The target is a DJ-1/PfpI family protein from Sphingomonadales.

Target sequence: MTQIAFLLFPGLTQLDLTGPAQFLSRMPGAKVDLVWKDRQPVMTDAGFAIVPTATFEEICSADVLCVPGGLGVSEVMEDDAAMAWVRAIGGQAAWVTSVCTGSLVLGAAGLLDGYRATTHWAWHH

Starting minibinder sequence: EEEEEEEEEEEEEEMSEEEEEREFMDAAIMFFAVLSQALGGSGYSFNVVRKRPISIARVIRAARRLIRYVSDSGDREFASLIRIGLAILERQQ

Predicted structure:
Amino acid sequence: MTQIAFLLFPGLTQLDLTGPAQFLSRMPGAKVDLVWKDRQPVMTDAGFAIVPTATFEEICSADVLCVPGGLGVSEVMEDDAAMAWVRAIGGQAAWVTSVCTGSLVLGAAGLLDGYRATTHWAWHH
Amino acid sequence: EEEEEEEEEEEEEEMSEEEEEREFMDAAIMFFAVLSQALGGSGYSFNVVRKRPISIARVIRAARRLIRYVSDSGDREFASLIRIGLAILERQQ
């Protein structure tokens, strides 16, 4: 089982989450979790909500972290519970990923220090 | 070298299901990054930080196994997407 944890938050851009979630969920042994503070519906920027599959307390580790973008990232960056979870997961995940402005959350969590974000060619060395 | 080849052969024969699934996921993440850039235009940016080095040759081998696995399960559209990503990666070697 490979666990992929997405941060779900109010005001995220839904495609930033649903795009990679759809693609990665098709892998053998993949388990996708959409993680927020509770399991109540979370409103996206598209006028519809997504229901979390788990809470911060239920997901203590993951192999892949993905942080979507959206106007809500500014609120996330000031949210101590969300930032603590992102730091905890990102500190042990094999892959730390983001979409668009979601990289601001990773930066605020200190997960980009000493690493270079890559879309192409940093796979050797 | 001969011993290294024998060890790799034994490791491949003894690869666990969890290890294979991990290699499939590694390949999938790299392919999504490549495909989203190729198909998503300027408005979509999937950023990846890999915490450990990974061999492109291993990714390509895993991708070929993944294509076979996905094709055998009947998901031809998904197999085609992986083939596109593989072709891009192979040009870049």

All structures and binding effects described here are computed predictions rather than experimental measurements.

## Variant 1: F46E

Binder F46, on strand 1, rests against target P20, T97 and V99. With glutamate there, the design is predicted to bind much worse, and the starting sequence remains the baseline. The variant has no reliable bound position, probably because a charged carboxylate is a poor substitute for an aromatic ring on this largely nonpolar patch.

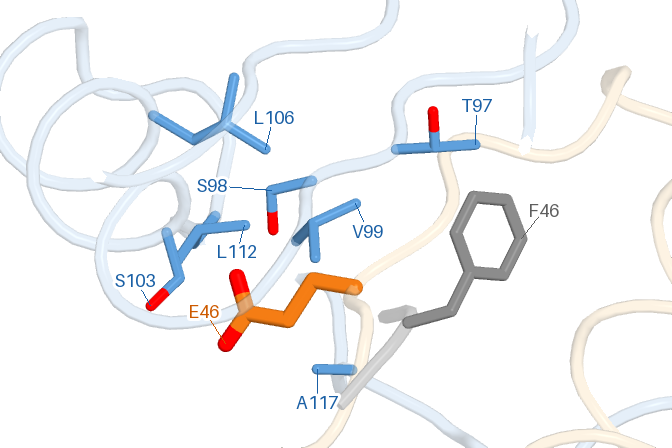
F46E overlaid on the earlier pose near target T97, S98 and V99, with the old side chain gray, the new one orange and target residues blue. These views use one predicted model apiece and draw its polar contacts as dashes; a bond that most other predictions lack is treated as absent in the text.

## Variant 2: F32Y

On binder helix 2, F32 lies against target G19, P20 and F23. Tyrosine is predicted to be beneficial, and this variant becomes the baseline. The ring keeps the same partners, while binder Y44 loses its hydrogen bond to the target L15 backbone and its contact with D16. These contacts do not explain the gain.

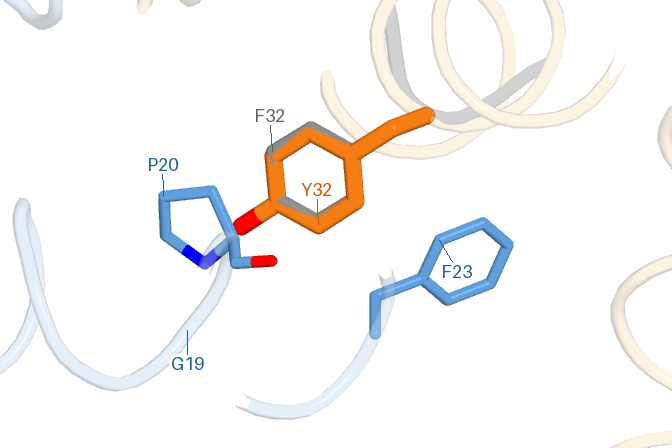
F32Y beside target G19, P20 and F23.

## Variant 3: M15L, M30Y, I60A

Binder M30, on helix 2, contacts target W95, whereas M15 in a loop and I60 on helix 3 have no steady target partner. The combination is predicted to bind worse and is dropped. None of the new side chains holds a contact, although binder L66 gains one with target P28. Losing the methionine against W95 may contribute.

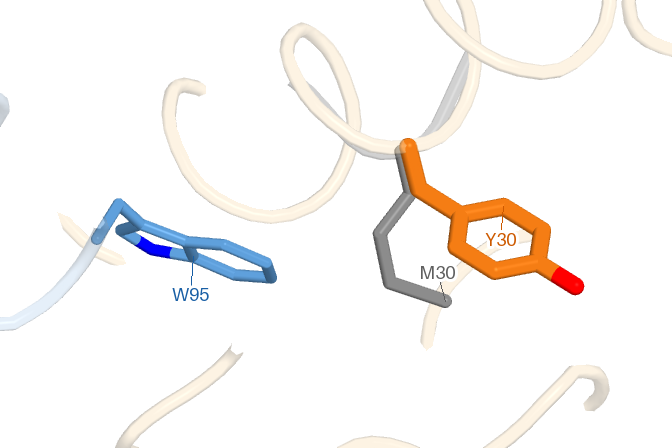
M30Y near target W95.

## Variant 4: M30Y

Here the binder methionine that contacts target W95 is replaced on its own. The change is predicted to be deleterious, so the baseline stands. Y30 only grazes W95, suggesting that in this background a rigid ring cannot settle where the flexible methionine does.

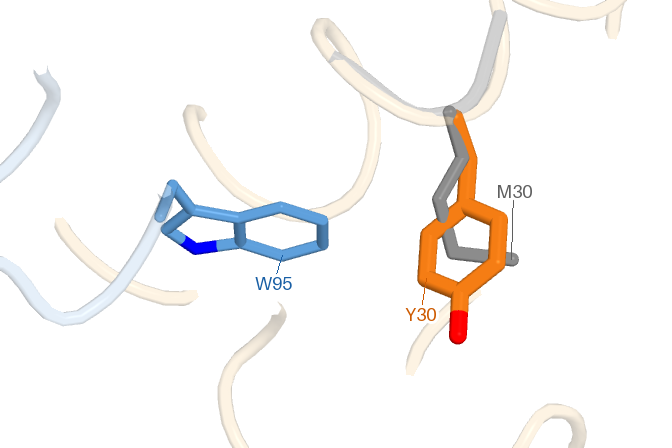
The single M30Y replacement with target W95.

## Variant 5: Y44F, F78I

Binder Y44, in the loop before strand 1, contacts target V99, and F78 on helix 4 meets target F23, R26 and M27. The pair is predicted to be neutral and is not adopted. F44 adds target D16 and C100, I78 gives up M27, and binder I82 reaches F23. Gains and losses may cancel.

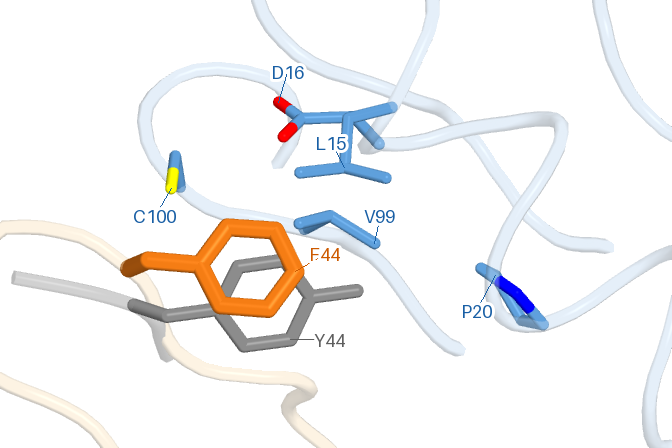
Y44F among target L15, D16, P20, V99 and C100.

## Variant 6: M30Y, Y44F, V48A, F78I

In the baseline, binder M30 and strand residue V48 both touch target W95, Y44 touches V99, and F78 touches F23, R26 and M27. This variant is predicted to bind better, and all four replacements enter the baseline.

Y30 now meets target W123, A48 contacts W95 and T97, F44 keeps V99, and I78 keeps F23 and R26. Binder R50 gains W95, and K51 forms hydrogen bonds to the target backbone at G90 and G91. Binder V49 loses its packing with V96 and L112, and Y32 loses G19. The small alanine may let the strand seat differently, but V48A is never tested alone, so the benefit belongs to the combination.

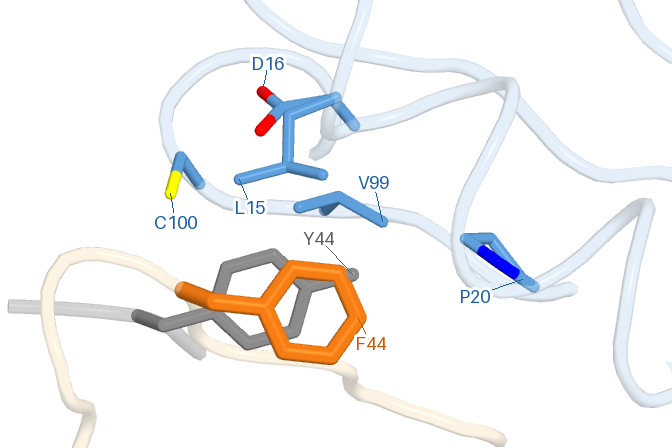
Y44F in this combination, with target L15, D16, P20, V99 and C100.

## Variant 7: D26K, I29V, Y32T, K51W

On binder helix 2, D26 hydrogen bonds to target W95, I29 contacts L24, V64 and W95, and Y32 covers P20 and F23. Binder loop residue K51 hydrogen bonds to the target backbone at G90, G91 and A94. Replacing all four is predicted to be strongly deleterious, and the baseline is kept. No dependable complex emerges. Reversing a charge, shrinking two packing residues and adding a bulky indole could each do harm, and their effects cannot be separated.

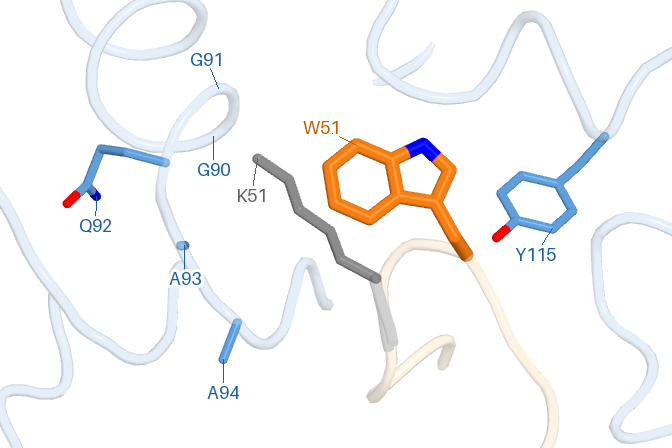
K51W overlaid on the earlier pose, near target G90 to A94 and Y115.

## Variant 8: Y69R, L81Q

Binder Y69 on helix 3 leans on target P28, and L81 on helix 4 on target F23. With both replaced, the design is predicted to bind better and becomes the baseline. R69 and Q81 retain those partners, while binder M25 loses target A30 and binder I29 loses L24. The contacts offer no clear reason, though long polar side chains may suit these sites by packing their stems and leaving their tips in water.

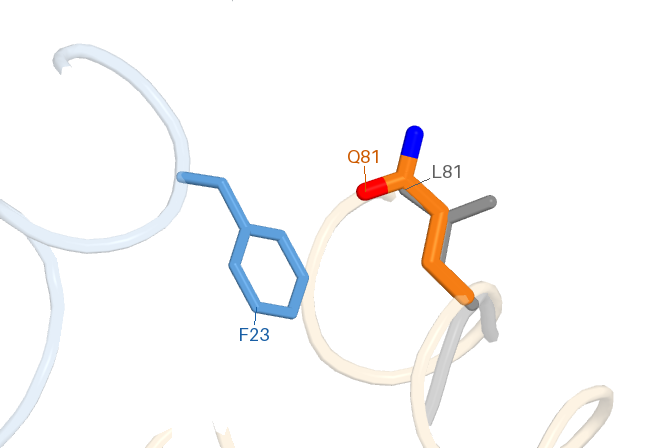
L81Q next to target F23.

## Variant 9: S45A, L66D

Binder loop residue S45 makes a main-chain hydrogen bond with target C100, and L66 on helix 3 sits against target M27 and P28. The variant is predicted to bind far worse and is discarded. A45 loses the bond and only brushes S98, V99 and C100, while D66 has no lasting contact. Placing a charge against methionine and proline is a plausible cause, although the loosened loop may also matter.

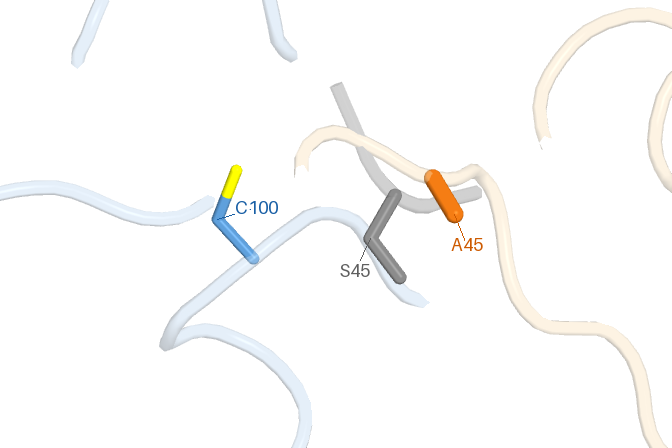
S45A beside target C100.

## Variant 10: V49Y

Binder V49, on strand 1, pairs its backbone with target V96 and touches Y115. Tyrosine is predicted to be neutral, leaving the baseline unchanged. Y49 preserves both interactions and extends to target L112, A117 and T119, and binder I54 gains W95. There appears to be room for a ring, but the wider contact brings no predicted advantage.

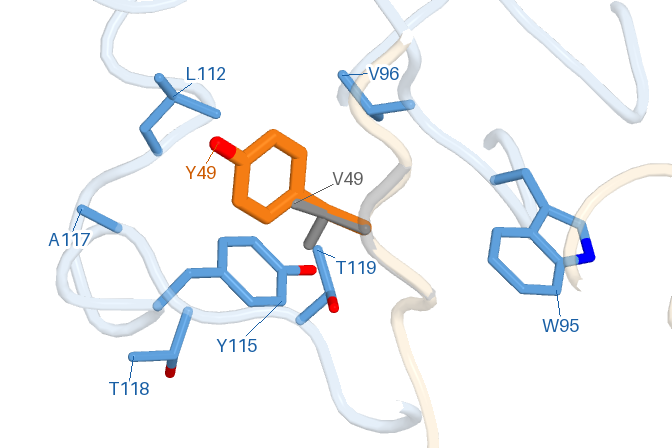
V49Y with target V96, L112, Y115, A117 and T119.

## Variant 11: E18Y, V70W

Binder E18 on helix 2 only skims target M1, and V70 on helix 3 skims R26 and M27. The two aromatic replacements are predicted to be highly deleterious and are not retained. Y18 makes marginal contact with target M1 and D63, while W70 presses against R26, M27 and P28. The added contacts do not account for the decline; the tryptophan may crowd the site or strain the binder's fold.

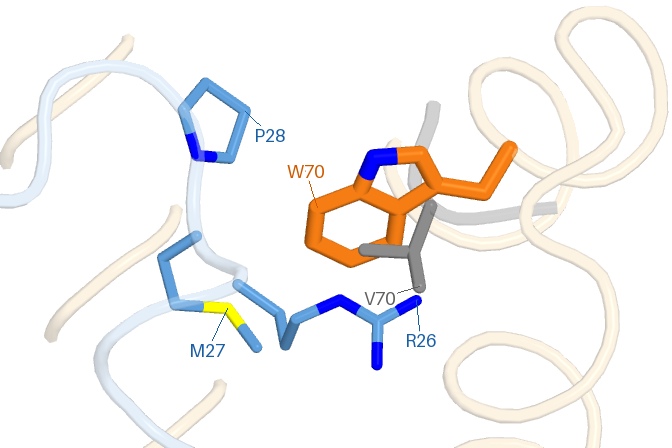
V70W against target R26, M27 and P28.

## Variant 12: S45H

Binder S45 engages target C100 through its backbone. With histidine, the design is predicted to bind about as well, and the baseline holds. H45 keeps that hydrogen bond, so serine itself does not seem to be required.

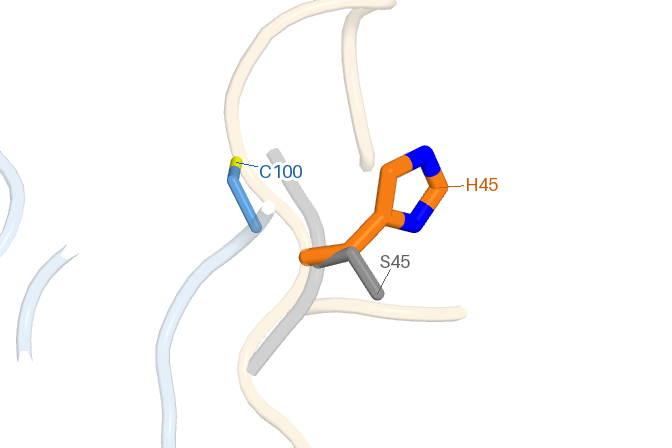
S45H beside target C100.

## Variant 13: L39Y, V49Y, V70L

Binder L39 on helix 2 has no steady target contact, V49 meets target V96 and Y115, and V70 lies just within reach of R26 and M27. Together the replacements are predicted to be beneficial, and all three join the baseline. Y39 remains without a partner, Y49 adds target L112, and L70 settles against M27. Leucine may fill a small gap beside the methionine. Since V49Y alone is predicted to be neutral, the other replacements probably contribute, but neither is isolated.

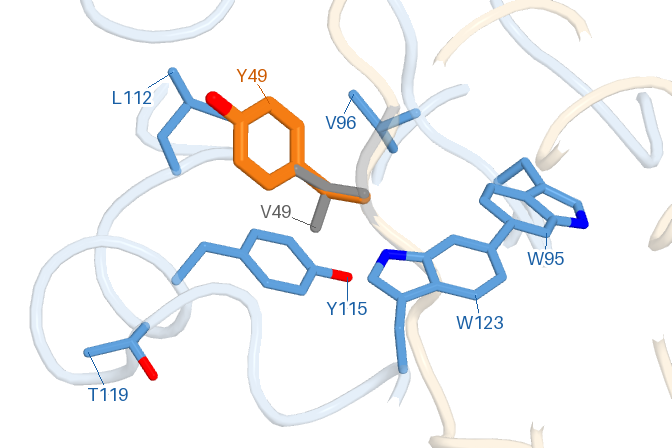
V49Y in this combination, with target V96, L112, Y115 and W123.

## Variant 14: I29L

Binder I29 nestles against target V64 and W95. Leucine is predicted to make little difference and is not carried forward. L29 keeps both partners and adds target L24, while binder Y49 gains packing with V96 and K51 with Y115. This hydrophobic site seems to accept either shape.

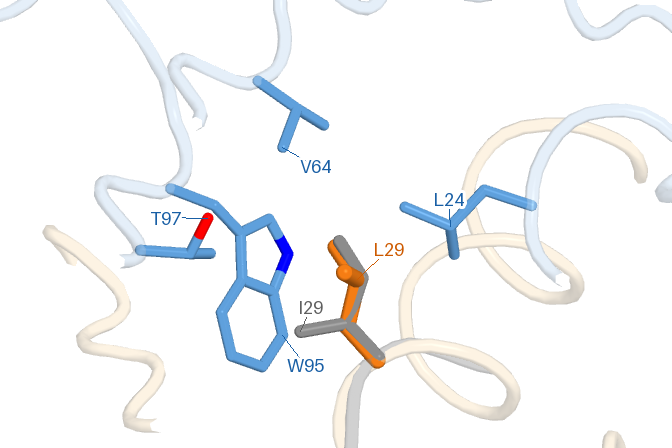
I29L among target L24, V64, W95 and T97.

## Variant 15: A28V, Y30D, G43L, R69A

On binder helix 2, A28 contacts target M27 and Y30 contacts W123. Binder G43, in a loop, lightly touches target C100, as R69 does P28. This set is predicted to bind much worse, so the baseline stays.

The binder shifts on the target. V28 adds F23, but D30, L43 and A69 hold no contacts. Binder E21 loses target P28 and G29, and M25 loses I4 while gaining W95. Loss of the ring at position 30, extra bulk at 28 or loss of glycine's flexibility could each be responsible.

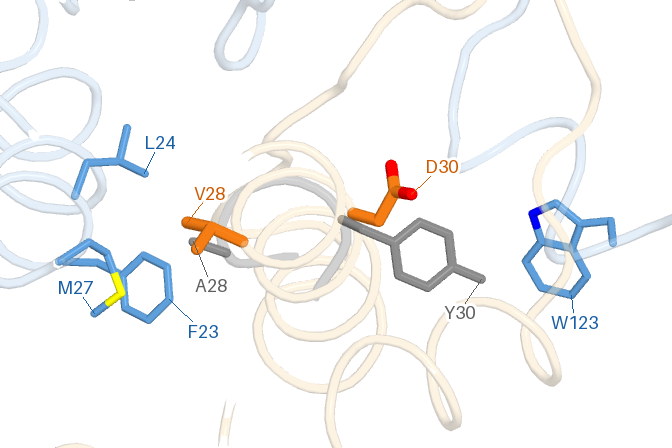
A28V and Y30D with target F23, L24, M27 and W123.

## Variant 16: S55Y

Binder loop residue S55 has no consistent target partner. The replacement is predicted to be neutral and is left out. Y55 makes only glancing contact with target W123, probably too little to matter.

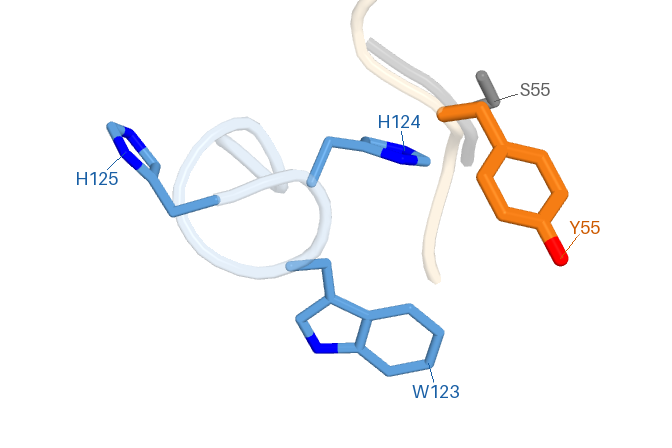
S55Y near target W123, H124 and H125.

## Variant 17: R22K, A48I, I54Q, I78V

Binder R22 on helix 2 grazes target T2, A48 contacts W95 and T97, loop residue I54 rests on W95, and I78 meets F23 and R26. The variant is predicted to bind worse and is set aside.

K22 and V78 keep their predecessors' contacts, but I48 loses T97 and Q54 nearly leaves W95. Binder R50 also loses W95, and K51 loses its hydrogen bonds to target G91 and A94. A branched residue at 48 may unseat the end of the strand, which would fit the contacts gained with V48A, though I54Q could contribute too.

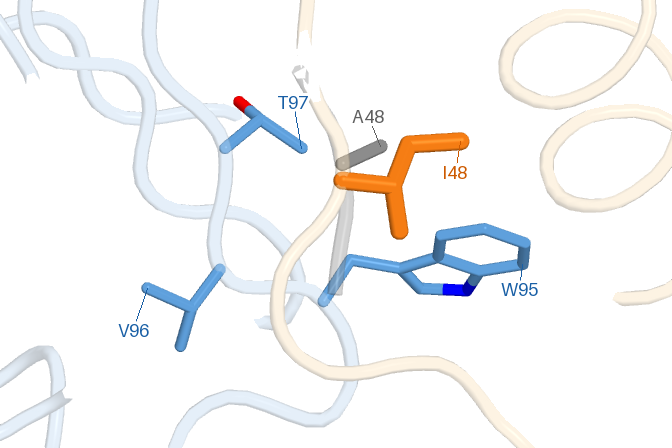
A48I with target W95, V96 and T97.

## What the predictions favor

The best design overall is variant 13, which has a confidently modelled interface and is predicted to bind far better than the start. It carries M30Y, F32Y, L39Y, Y44F, V48A, V49Y, Y69R, V70L, F78I and L81Q.

Final sequence: EEEEEEEEEEEEEEMSEEEEEREFMDAAIYFYAVLSQAYGGSGFSFNAYRKRPISIARVIRAARRLIRRLSDSGDREIASQIRIGLAILERQQ

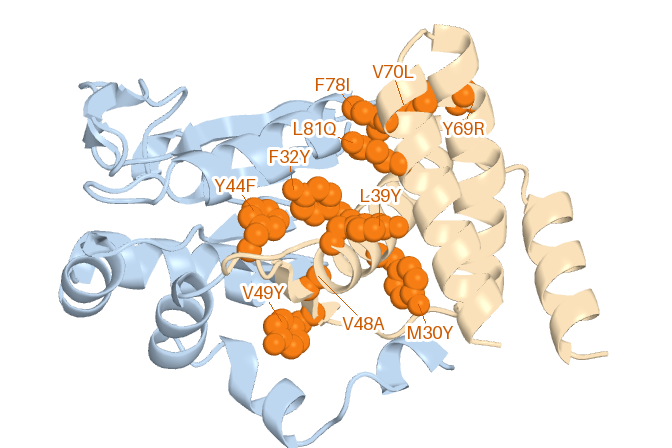
The final complex, with the target pale blue, the binder pale orange and side chains that differ from the start shown as orange spheres.

The predictions favor a binder strand whose backbone at positions 45, 47, 49 and 51 pairs with target C100, S98, V96 and A94. Side chains can vary at 45 and 49. The preferred design keeps phenylalanine at 46 against target P20 and T97, and alanine at 48 beside W95.

On binder helix 2, they favor tyrosine at 32 over target P20 and F23, and isoleucine or leucine at 29 against V64 and W95. Binder D26 hydrogen bonds to W95, E21 to the M1 backbone, and M25 covers T2, I4 and M27. Tyrosine at 30 depends on context, appearing in improved designs where it reaches target W123.

Around target F23, R26, M27 and P28, the favored arrangement has binder leucines at 66 and 70, isoleucine at 78 and a D75 salt bridge to R26, with polar residues accepted at 69 and 81. The clearest thing to avoid is glutamate at 46. Aspartate at 66, tryptophan at 70, isoleucine at 48 and threonine at 32 are also suspect, though each is seen only alongside other replacements. Added contact alone is no guarantee of better predicted binding.